The target was the glutathione S-transferase-like protein OpS6 from Beauveria bassiana.

Target sequence: MASLQPIKLYAHKKGPNPWKVALILEELGLPYETTYLEFPDAKVEPYISLNPNGKLPAIQDPNHSIELFESGAIIEYLIEQYDKDGKLSHESLQDKSLARAWLHLQMSAQAPVIGYKVWMGRTYDASQIVSANEFLTLEIKRVLGVLDKHLAKMGGPYLLGSKVSYADLAFVPHYMMLPLFVPDYDPATEYPHFAAWLAALKERPAVKKIAATKAALA

Starting binder sequence: RKYTPEEMIIALRRMDPMDLFDFVPELTDDAKEALKNPDAKKVLEERLEEFGLDGNFDLDKIL

Modelled complex:
Amino acid sequence: MASLQPIKLYAHKKGPNPWKVALILEELGLPYETTYLEFPDAKVEPYISLNPNGKLPAIQDPNHSIELFESGAIIEYLIEQYDKDGKLSHESLQDKSLARAWLHLQMSAQAPVIGYKVWMGRTYDASQIVSANEFLTLEIKRVLGVLDKHLAKMGGPYLLGSKVSYADLAFVPHYMMLPLFVPDYDPATEYPHFAAWLAALKERPAVKKIAATKAALA
Amino acid sequence: RKYTPEEMIIALRRMDPMDLFDFVPELTDDAKEALKNPDAKKVLEERLEEFGLDGNFDLDKIL
């Protein structure tokens, strides 16, 4: 196999969305280099030409002359181009489509809700956001329940059955921060299948490595 | 990295309310230096007021 040039990952140290991409890169064993940007850097040249929404992450892949933004799109691109052996993906049209559906749920229902809750909690006194915080907390728990019920029905251990894929891994960086988002809450009692699923994913070497790398940047 | 006042002004005008709430509480020394420029500071104040956030931050303490 020809040697790959490193994929360039543009990230911020704290946000979980770039770590979703780093996790897939690690799981696939791909060479990559991370450039950590500050928030103003994301709004000006040269970065704004790479991602016109001015958010992180984005990649440049010199191996295919590809520039791409949106963490979910980046994950799908990496799987399509670099997971030819199917280590993190599925073969049937049904399973491929359902894996994509779970990724889209991660992008639409997990990440934004957690993001708003963290942002509001950092910005306002708790007394100013009682109803908003309650809504966001209930929505976070509702999604935990969706995952738990589905995992119970499937018999696990993963979203599509016995094989882990990018669909499972996409949820990990946000849920590793769950004690920050919902303090004094242990989902294991209420959502045991979710808890077992997350615990199994956290034991993966790539997940441990990403966690250690993020901790070392703090 | 250091920012020119013009870069900071452009960046501030492109920040949405969530960007501002991530940025303003955690200003780097380089960002604070660029915000010493009166025009850049004025843009920050205007953006905060535009979003109704001018009461959420004490810029005299932050800068």

All structures and binding outcomes described here were computed, and none came from an experiment.

The first design combined the binder mutations R1V, D19Q and F21A, and its predicted binding was weaker than that of the starting binder, the initial reference. In the reference, R1 formed a salt bridge with target D41, D19 paired with target K43 and K55, and F21 lay against target W119 and T123. The mutations removed both charges and the ring. The new binder could not be placed reliably, and the cost of each loss stayed unknown.

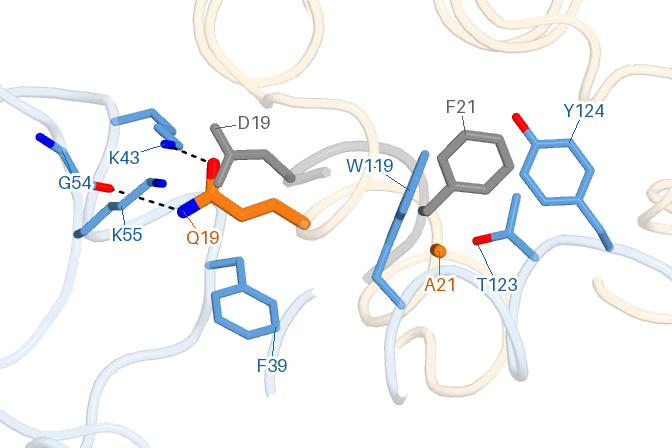
D19Q and F21A are shown near target K43, K55, W119 and T123, with old side chains in gray, new ones in orange and target residues in blue. The close-ups each come from a single predicted structure, whose polar contacts are dashed; a bond that most other predictions lack is treated as absent in the text.

I10E, M18R and G55K together also weakened predicted binding. Binder E10 still touched target V44, and R18 still met target Y116 and W119, while position 55 made no lasting contact. Placing charges against these largely nonpolar side chains may have been costly. Elsewhere, binder F21 left target W119, and binder E26 lost its salt bridge to target R122.

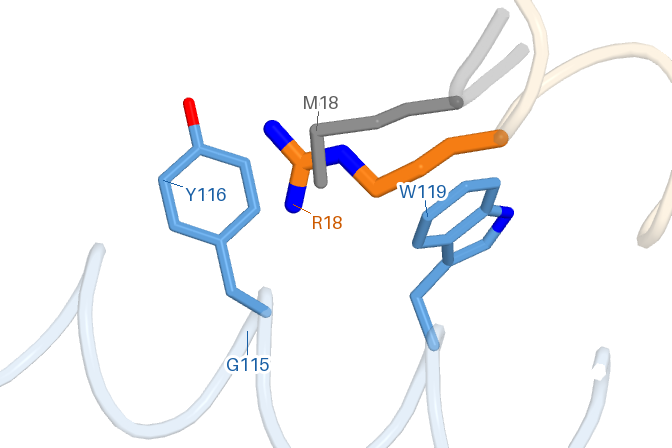
M18R is shown beside target G115, Y116 and W119.

With F21E, D22W and A31F, predicted binding was slightly weaker. Binder E21 gained a salt bridge to target R122 but gave up target W119. W22 spread across target H12, K14, F39 and R122, and F31 reached target E38 and P40. The salt bridges from binder D22 and E26 to R122 disappeared, which may have offset the added packing.

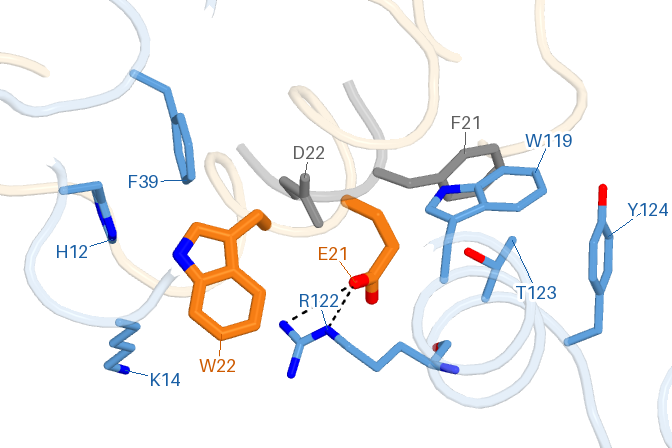
F21E and D22W are shown among target H12, K14, F39, W119, R122 and T123.

P17L left predicted binding about the same, and the reference was kept. The proline, in the binder's second helix, had only grazed target W119, and the leucine found no steady partner. Binder D22 gained a hydrogen bond to W119 and binder F21 reached target Y124, with no net benefit.

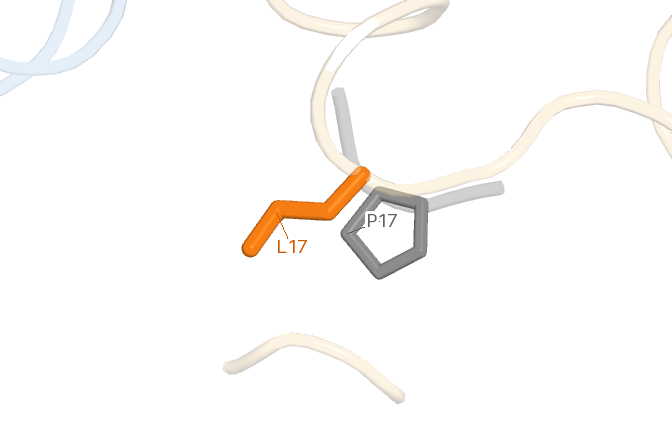
P17L is shown with no target residue near enough to draw.

D22W on its own gave slightly weaker predicted binding. The aspartate had rested on target F39 and paired with target R122. Tryptophan touched both, as well as target W119, but carried no charge, and binder E26 also lost its bridge to R122. Charge pairing seemed to suit this spot a little better than a broad ring.

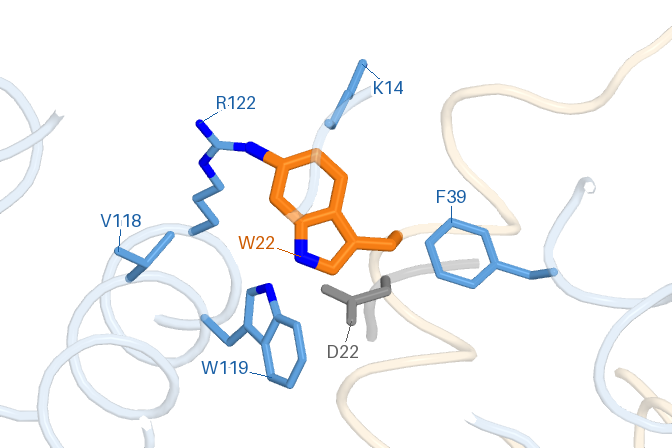
D22W is shown with target K14, F39, W119 and R122.

Predicted binding was far weaker after E7F, R14W and E26G, and the model offered no trustworthy pose. In the reference, E7 only brushed target V44, but R14, also in the first helix, hydrogen-bonded to the backbone of target K43, and the loop residue E26 bridged to target K14 and R122. Losing these polar links was a plausible cause, though no mutation was tested separately.

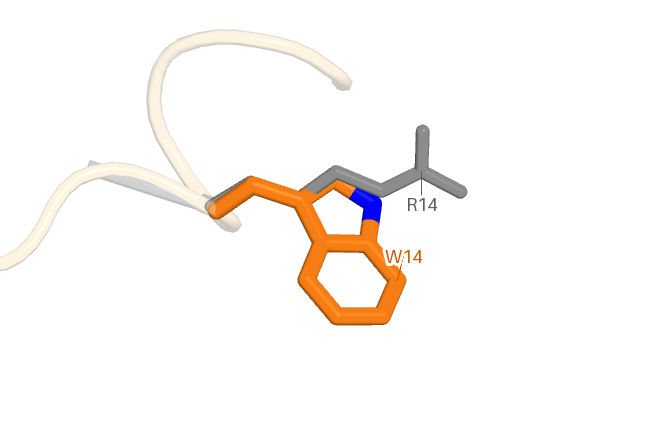
R14W is shown with the old binder laid onto the new pose and no target residue within drawing range.

The next design carried P17A, M18R and T28D and was predicted to bind more weakly. Binder M18 had lain against target Y116 and W119, and binder T28 against target E38. The new arrangement was too uncertain to read, but an aspartate near E38 could have been repelled, and arginine again put a charge where methionine had met aromatic rings.

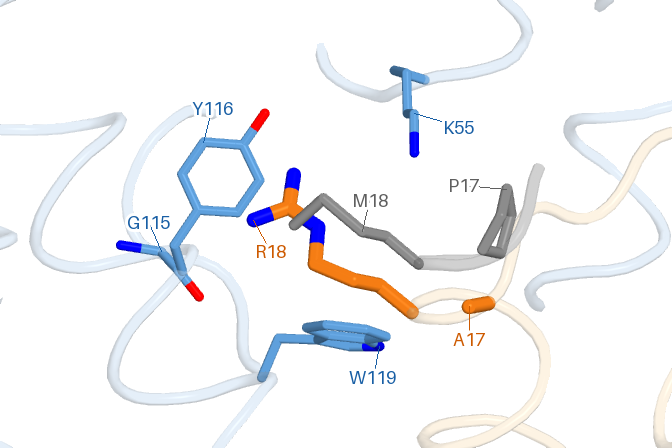
M18R and P17A are shown near target K55, G115, Y116 and W119.

I10F, M18I and D22W likewise made predicted binding weaker, and no dependable pose emerged. Because D22W alone had cost only a little, the other mutations probably contributed. Phenylalanine may have been too bulky beside target V44, or branched isoleucine may have fitted target Y116 and W119 less well than flexible methionine.

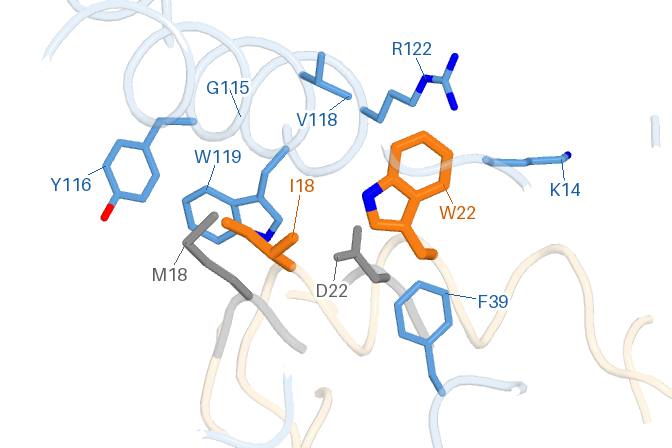
M18I and D22W are shown with target F39, Y116, W119 and R122.

F21N strengthened predicted binding, and this design became the reference. Phenylalanine had leaned on target W119 and T123 from the second helix. Asparagine kept the W119 contact and hydrogen-bonded to T123, suggesting that a small polar group could make use of the threonine. Binder M15 also gained contact with target F39, while binder E26 lost its bridge to target R122.

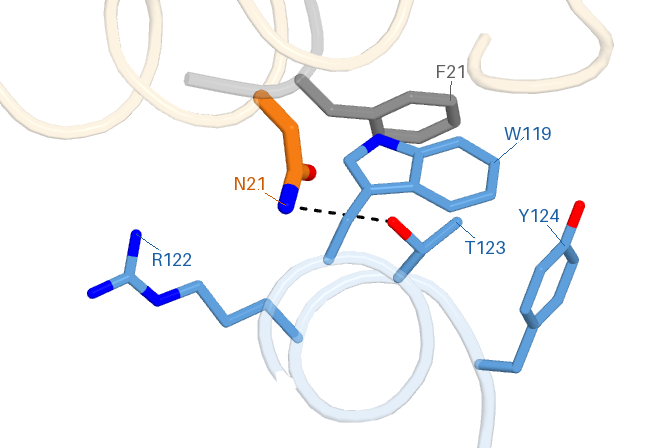
F21N is shown beside target W119, R122, T123 and Y124.

Against this reference, M15F, D19E and N21F gave weaker predicted binding. Binder F15 kept methionine's contacts with target F39, P40 and K43, and E19 kept the salt bridges to target K43 and K55. F21 touched target R122 and T123 without the hydrogen bond. Binder M8, M18 and F23 lost contact with target P40, Y116 and F39, respectively, so the longer acid may have nudged the binder out of place.

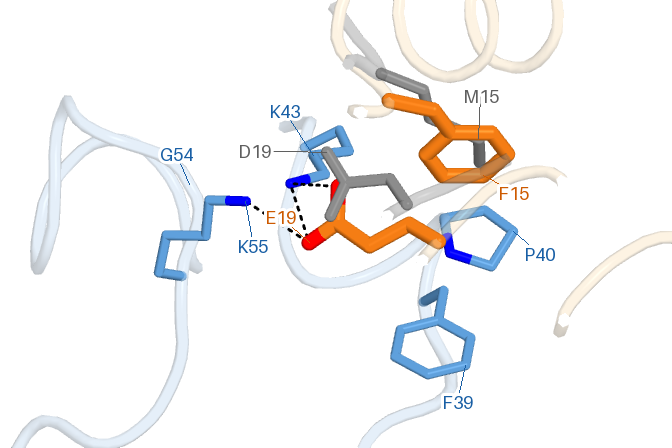
D19E and M15F are shown with target F39, P40, K43 and K55.

M15F, A31Q and D54E made predicted binding slightly stronger, and all were carried forward. From the loop between the first two helices, binder F15 covered target F39, P40 and K43. Q31, in the third helix, hydrogen-bonded to target E38, which alanine had not engaged, and binder Y3 and the backbone of R1 also bonded to E38. Binder E54 had no steady partner. These gains came as binder N21 left target W119 and binder T28 left E38.

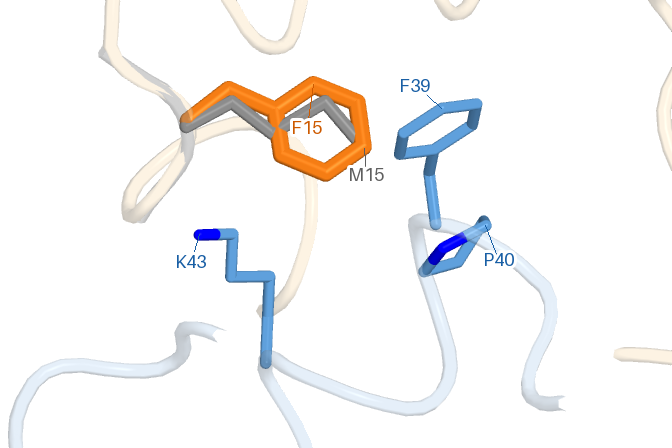
M15F is shown against target F39, P40 and K43.

Adding N21F, P25A and E49K produced stronger predicted binding and a new reference. The restored F21 traded the hydrogen bond to target T123 for packing against target R122 and T123. Binder A25 only skimmed R122, and position 49, in the fourth helix, made no lasting contact. Binder D19 gained target F39, while binder M8 lost target P40. The contacts did not clearly explain the gain, especially as the opposite mutation at position 21 had helped earlier.

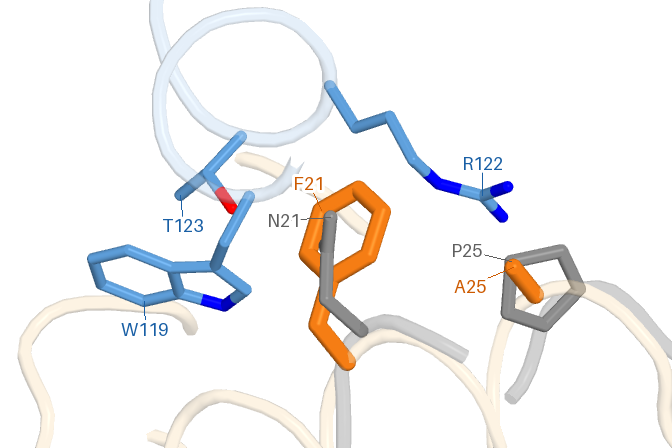
N21F and P25A are shown near target W119, R122 and T123.

Q31H made no appreciable difference to predicted binding and was not kept. Histidine preserved the hydrogen bond to target E38 and also lay against that residue, although the backbone of binder R1 lost its own bond to E38. Either polar side chain appeared able to serve here.

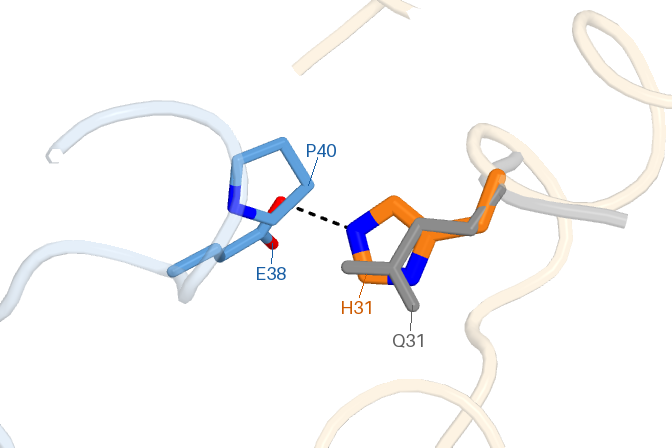
Q31H is shown with target E38 and P40.

The design with F15E, F21L and E26Y had far weaker predicted binding. Binder E15 held on to target K43 but lost target F39 and P40, a nonpolar surface poorly suited to a carboxylate. Y26 exchanged the salt bridge with target K14 for a hydrogen bond to target R122, and L21 touched target W119, R122 and T123. Binder R1 and Y3 also lost their bonds to target E38, so several losses probably added up.

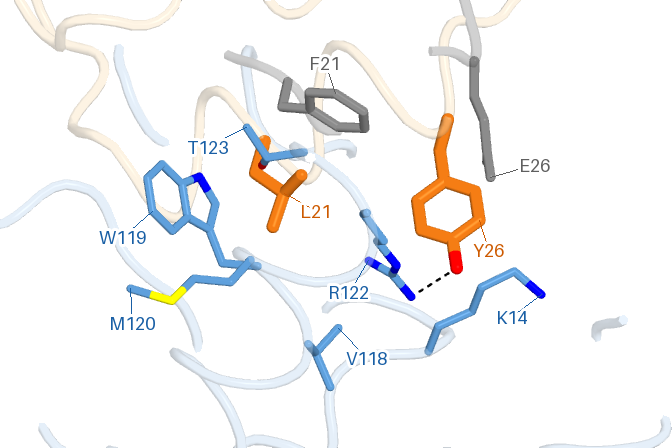
F21L and E26Y are shown among target K14, W119, R122 and T123.

F15M, P17A and D22W also weakened predicted binding greatly. Binder M15 lost target F39, and W22 replaced the salt bridge to target R122 with packing against target F39, V118 and R122. A17 kept proline's contacts with target W119. Binder D19 left F39 too, and binder R1 and Y3 again released target E38, suggesting a disturbance that spread beyond the mutated sites.

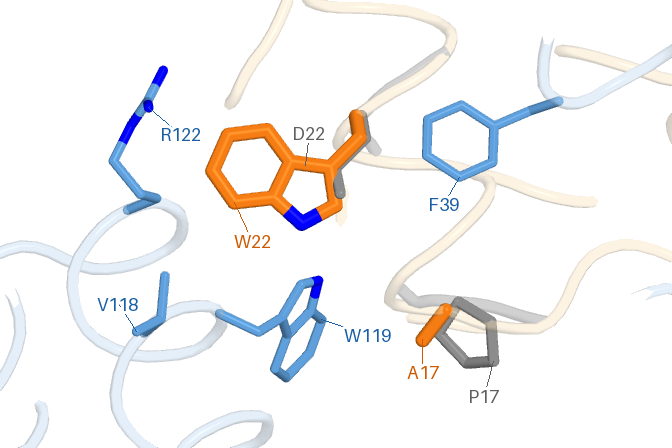
D22W and P17A are shown with target F39, V118, W119 and R122.

With F15M alone, predicted binding was weaker. Methionine reached the same target residues, F39, P40 and K43, but binder M18 slipped off target G115 and Y116, and binder R1 lost its backbone bond to target E38. This comparison isolated the advantage of phenylalanine in the reference. Its rigid ring probably filled the site better and steadied the neighboring helix.

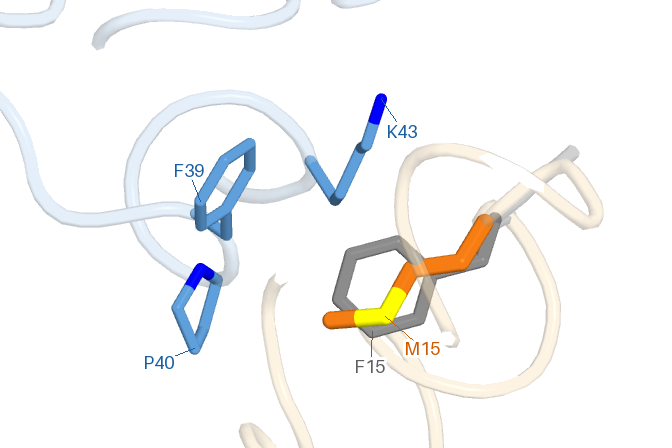
F15M is shown beside target F39, P40 and K43.

Predicted binding was essentially unchanged by P17A, so the reference stood. Alanine still touched target W119, although the backbone hydrogen bond to it was lost, as was the contact between binder M18 and target G115. Together with P17L, this suggested that position 17 was tolerant.

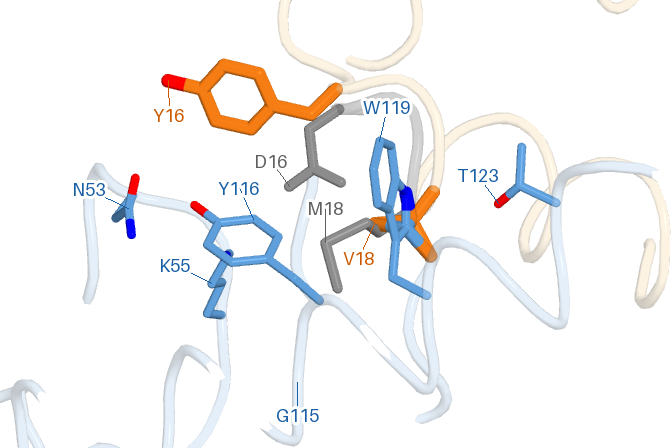
P17A is shown next to target W119.

Y3N, D16Y and M18V led to much weaker predicted binding, with no reliable placement of the binder. In the reference, Y3 lay on target P40 and hydrogen-bonded to target E38 and D41, D16 paired with target K55, and M18 covered target G115, Y116 and W119. Separate parts of the interface were altered at once, so the drop could not be assigned to one mutation.

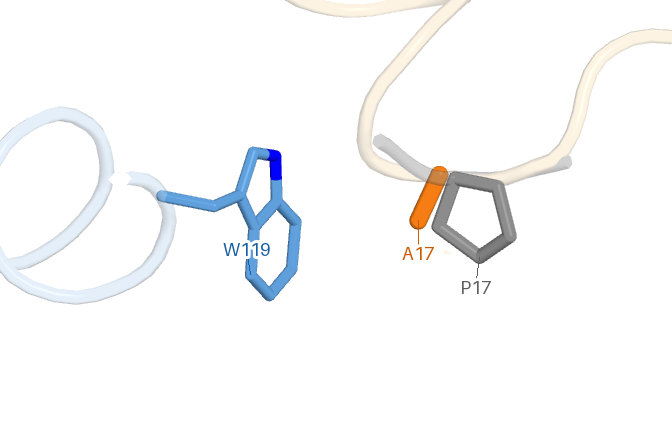
M18V and D16Y are shown near target K55, G115, Y116 and W119.

M18Y weakened predicted binding. Tyrosine kept contact with target G115 and W119 but lost target Y116. Methionine's slender, flexible chain probably followed this surface better than a rigid ring could, a reading consistent with the weaker predictions for designs carrying arginine, isoleucine or valine here.

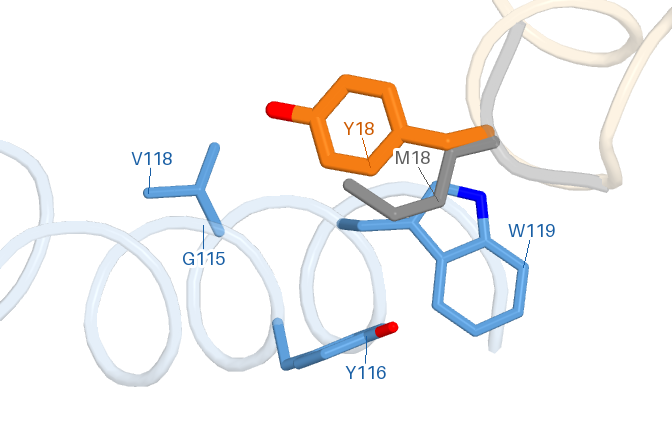
M18Y is shown with target G115, Y116, V118 and W119.

The best design overall was the reference established by N21F, P25A and E49K. It differed from the start by M15F, P25A, A31Q, E49K and D54E, position 21 having returned to phenylalanine. Its predicted binding was far stronger than the starting binder's, and its interface was modelled with moderate confidence.

Final binder sequence: RKYTPEEMIIALRRFDPMDLFDFVAELTDDQKEALKNPDAKKVLEERLKEFGLEGNFDLDKIL

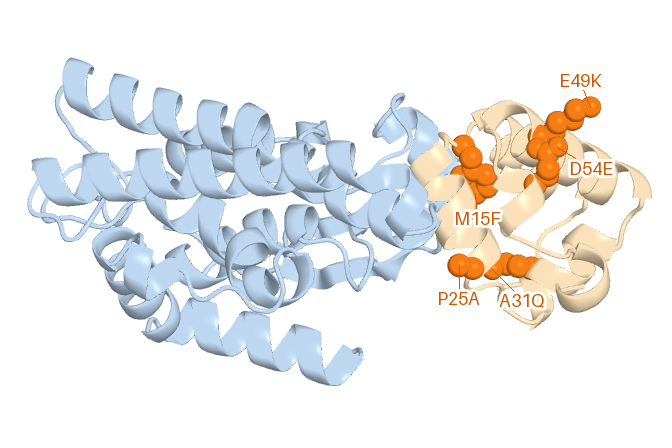
The whole final complex is shown with the target in pale blue, the binder in pale orange and the side chains that differ from the start as orange spheres.

The predictions favored a binder with nonpolar side chains fitted to two patches of the target. Phenylalanine at binder position 15 suited target F39, P40 and K43, and methionine at position 18 suited target G115, Y116 and W119. Single mutations supported both choices, along with a slight preference for aspartate over tryptophan at position 22, opposite target R122.

Around these, the favored design matched the target's charges. Binder D16 and D19 paired with target K55, D19 also with target K43, E26 with target K14, and R1 with target D41. Hydrogen bonds ran from binder Y3 to target E38 and D41, from R14 to the backbone of target K43, and from Q31 to E38, where histidine did about as well. Most of these positions were changed only in combinations, so their individual weight remained uncertain. Position 17 tolerated alanine or leucine, and both asparagine and phenylalanine at position 21, beside target T123, appeared in improved designs.

The predictions argued against charged residues on the nonpolar patches, against replacing binder M18 with branched or aromatic side chains, and against trading salt-bridging acids for large rings, even when those rings touched more of the target.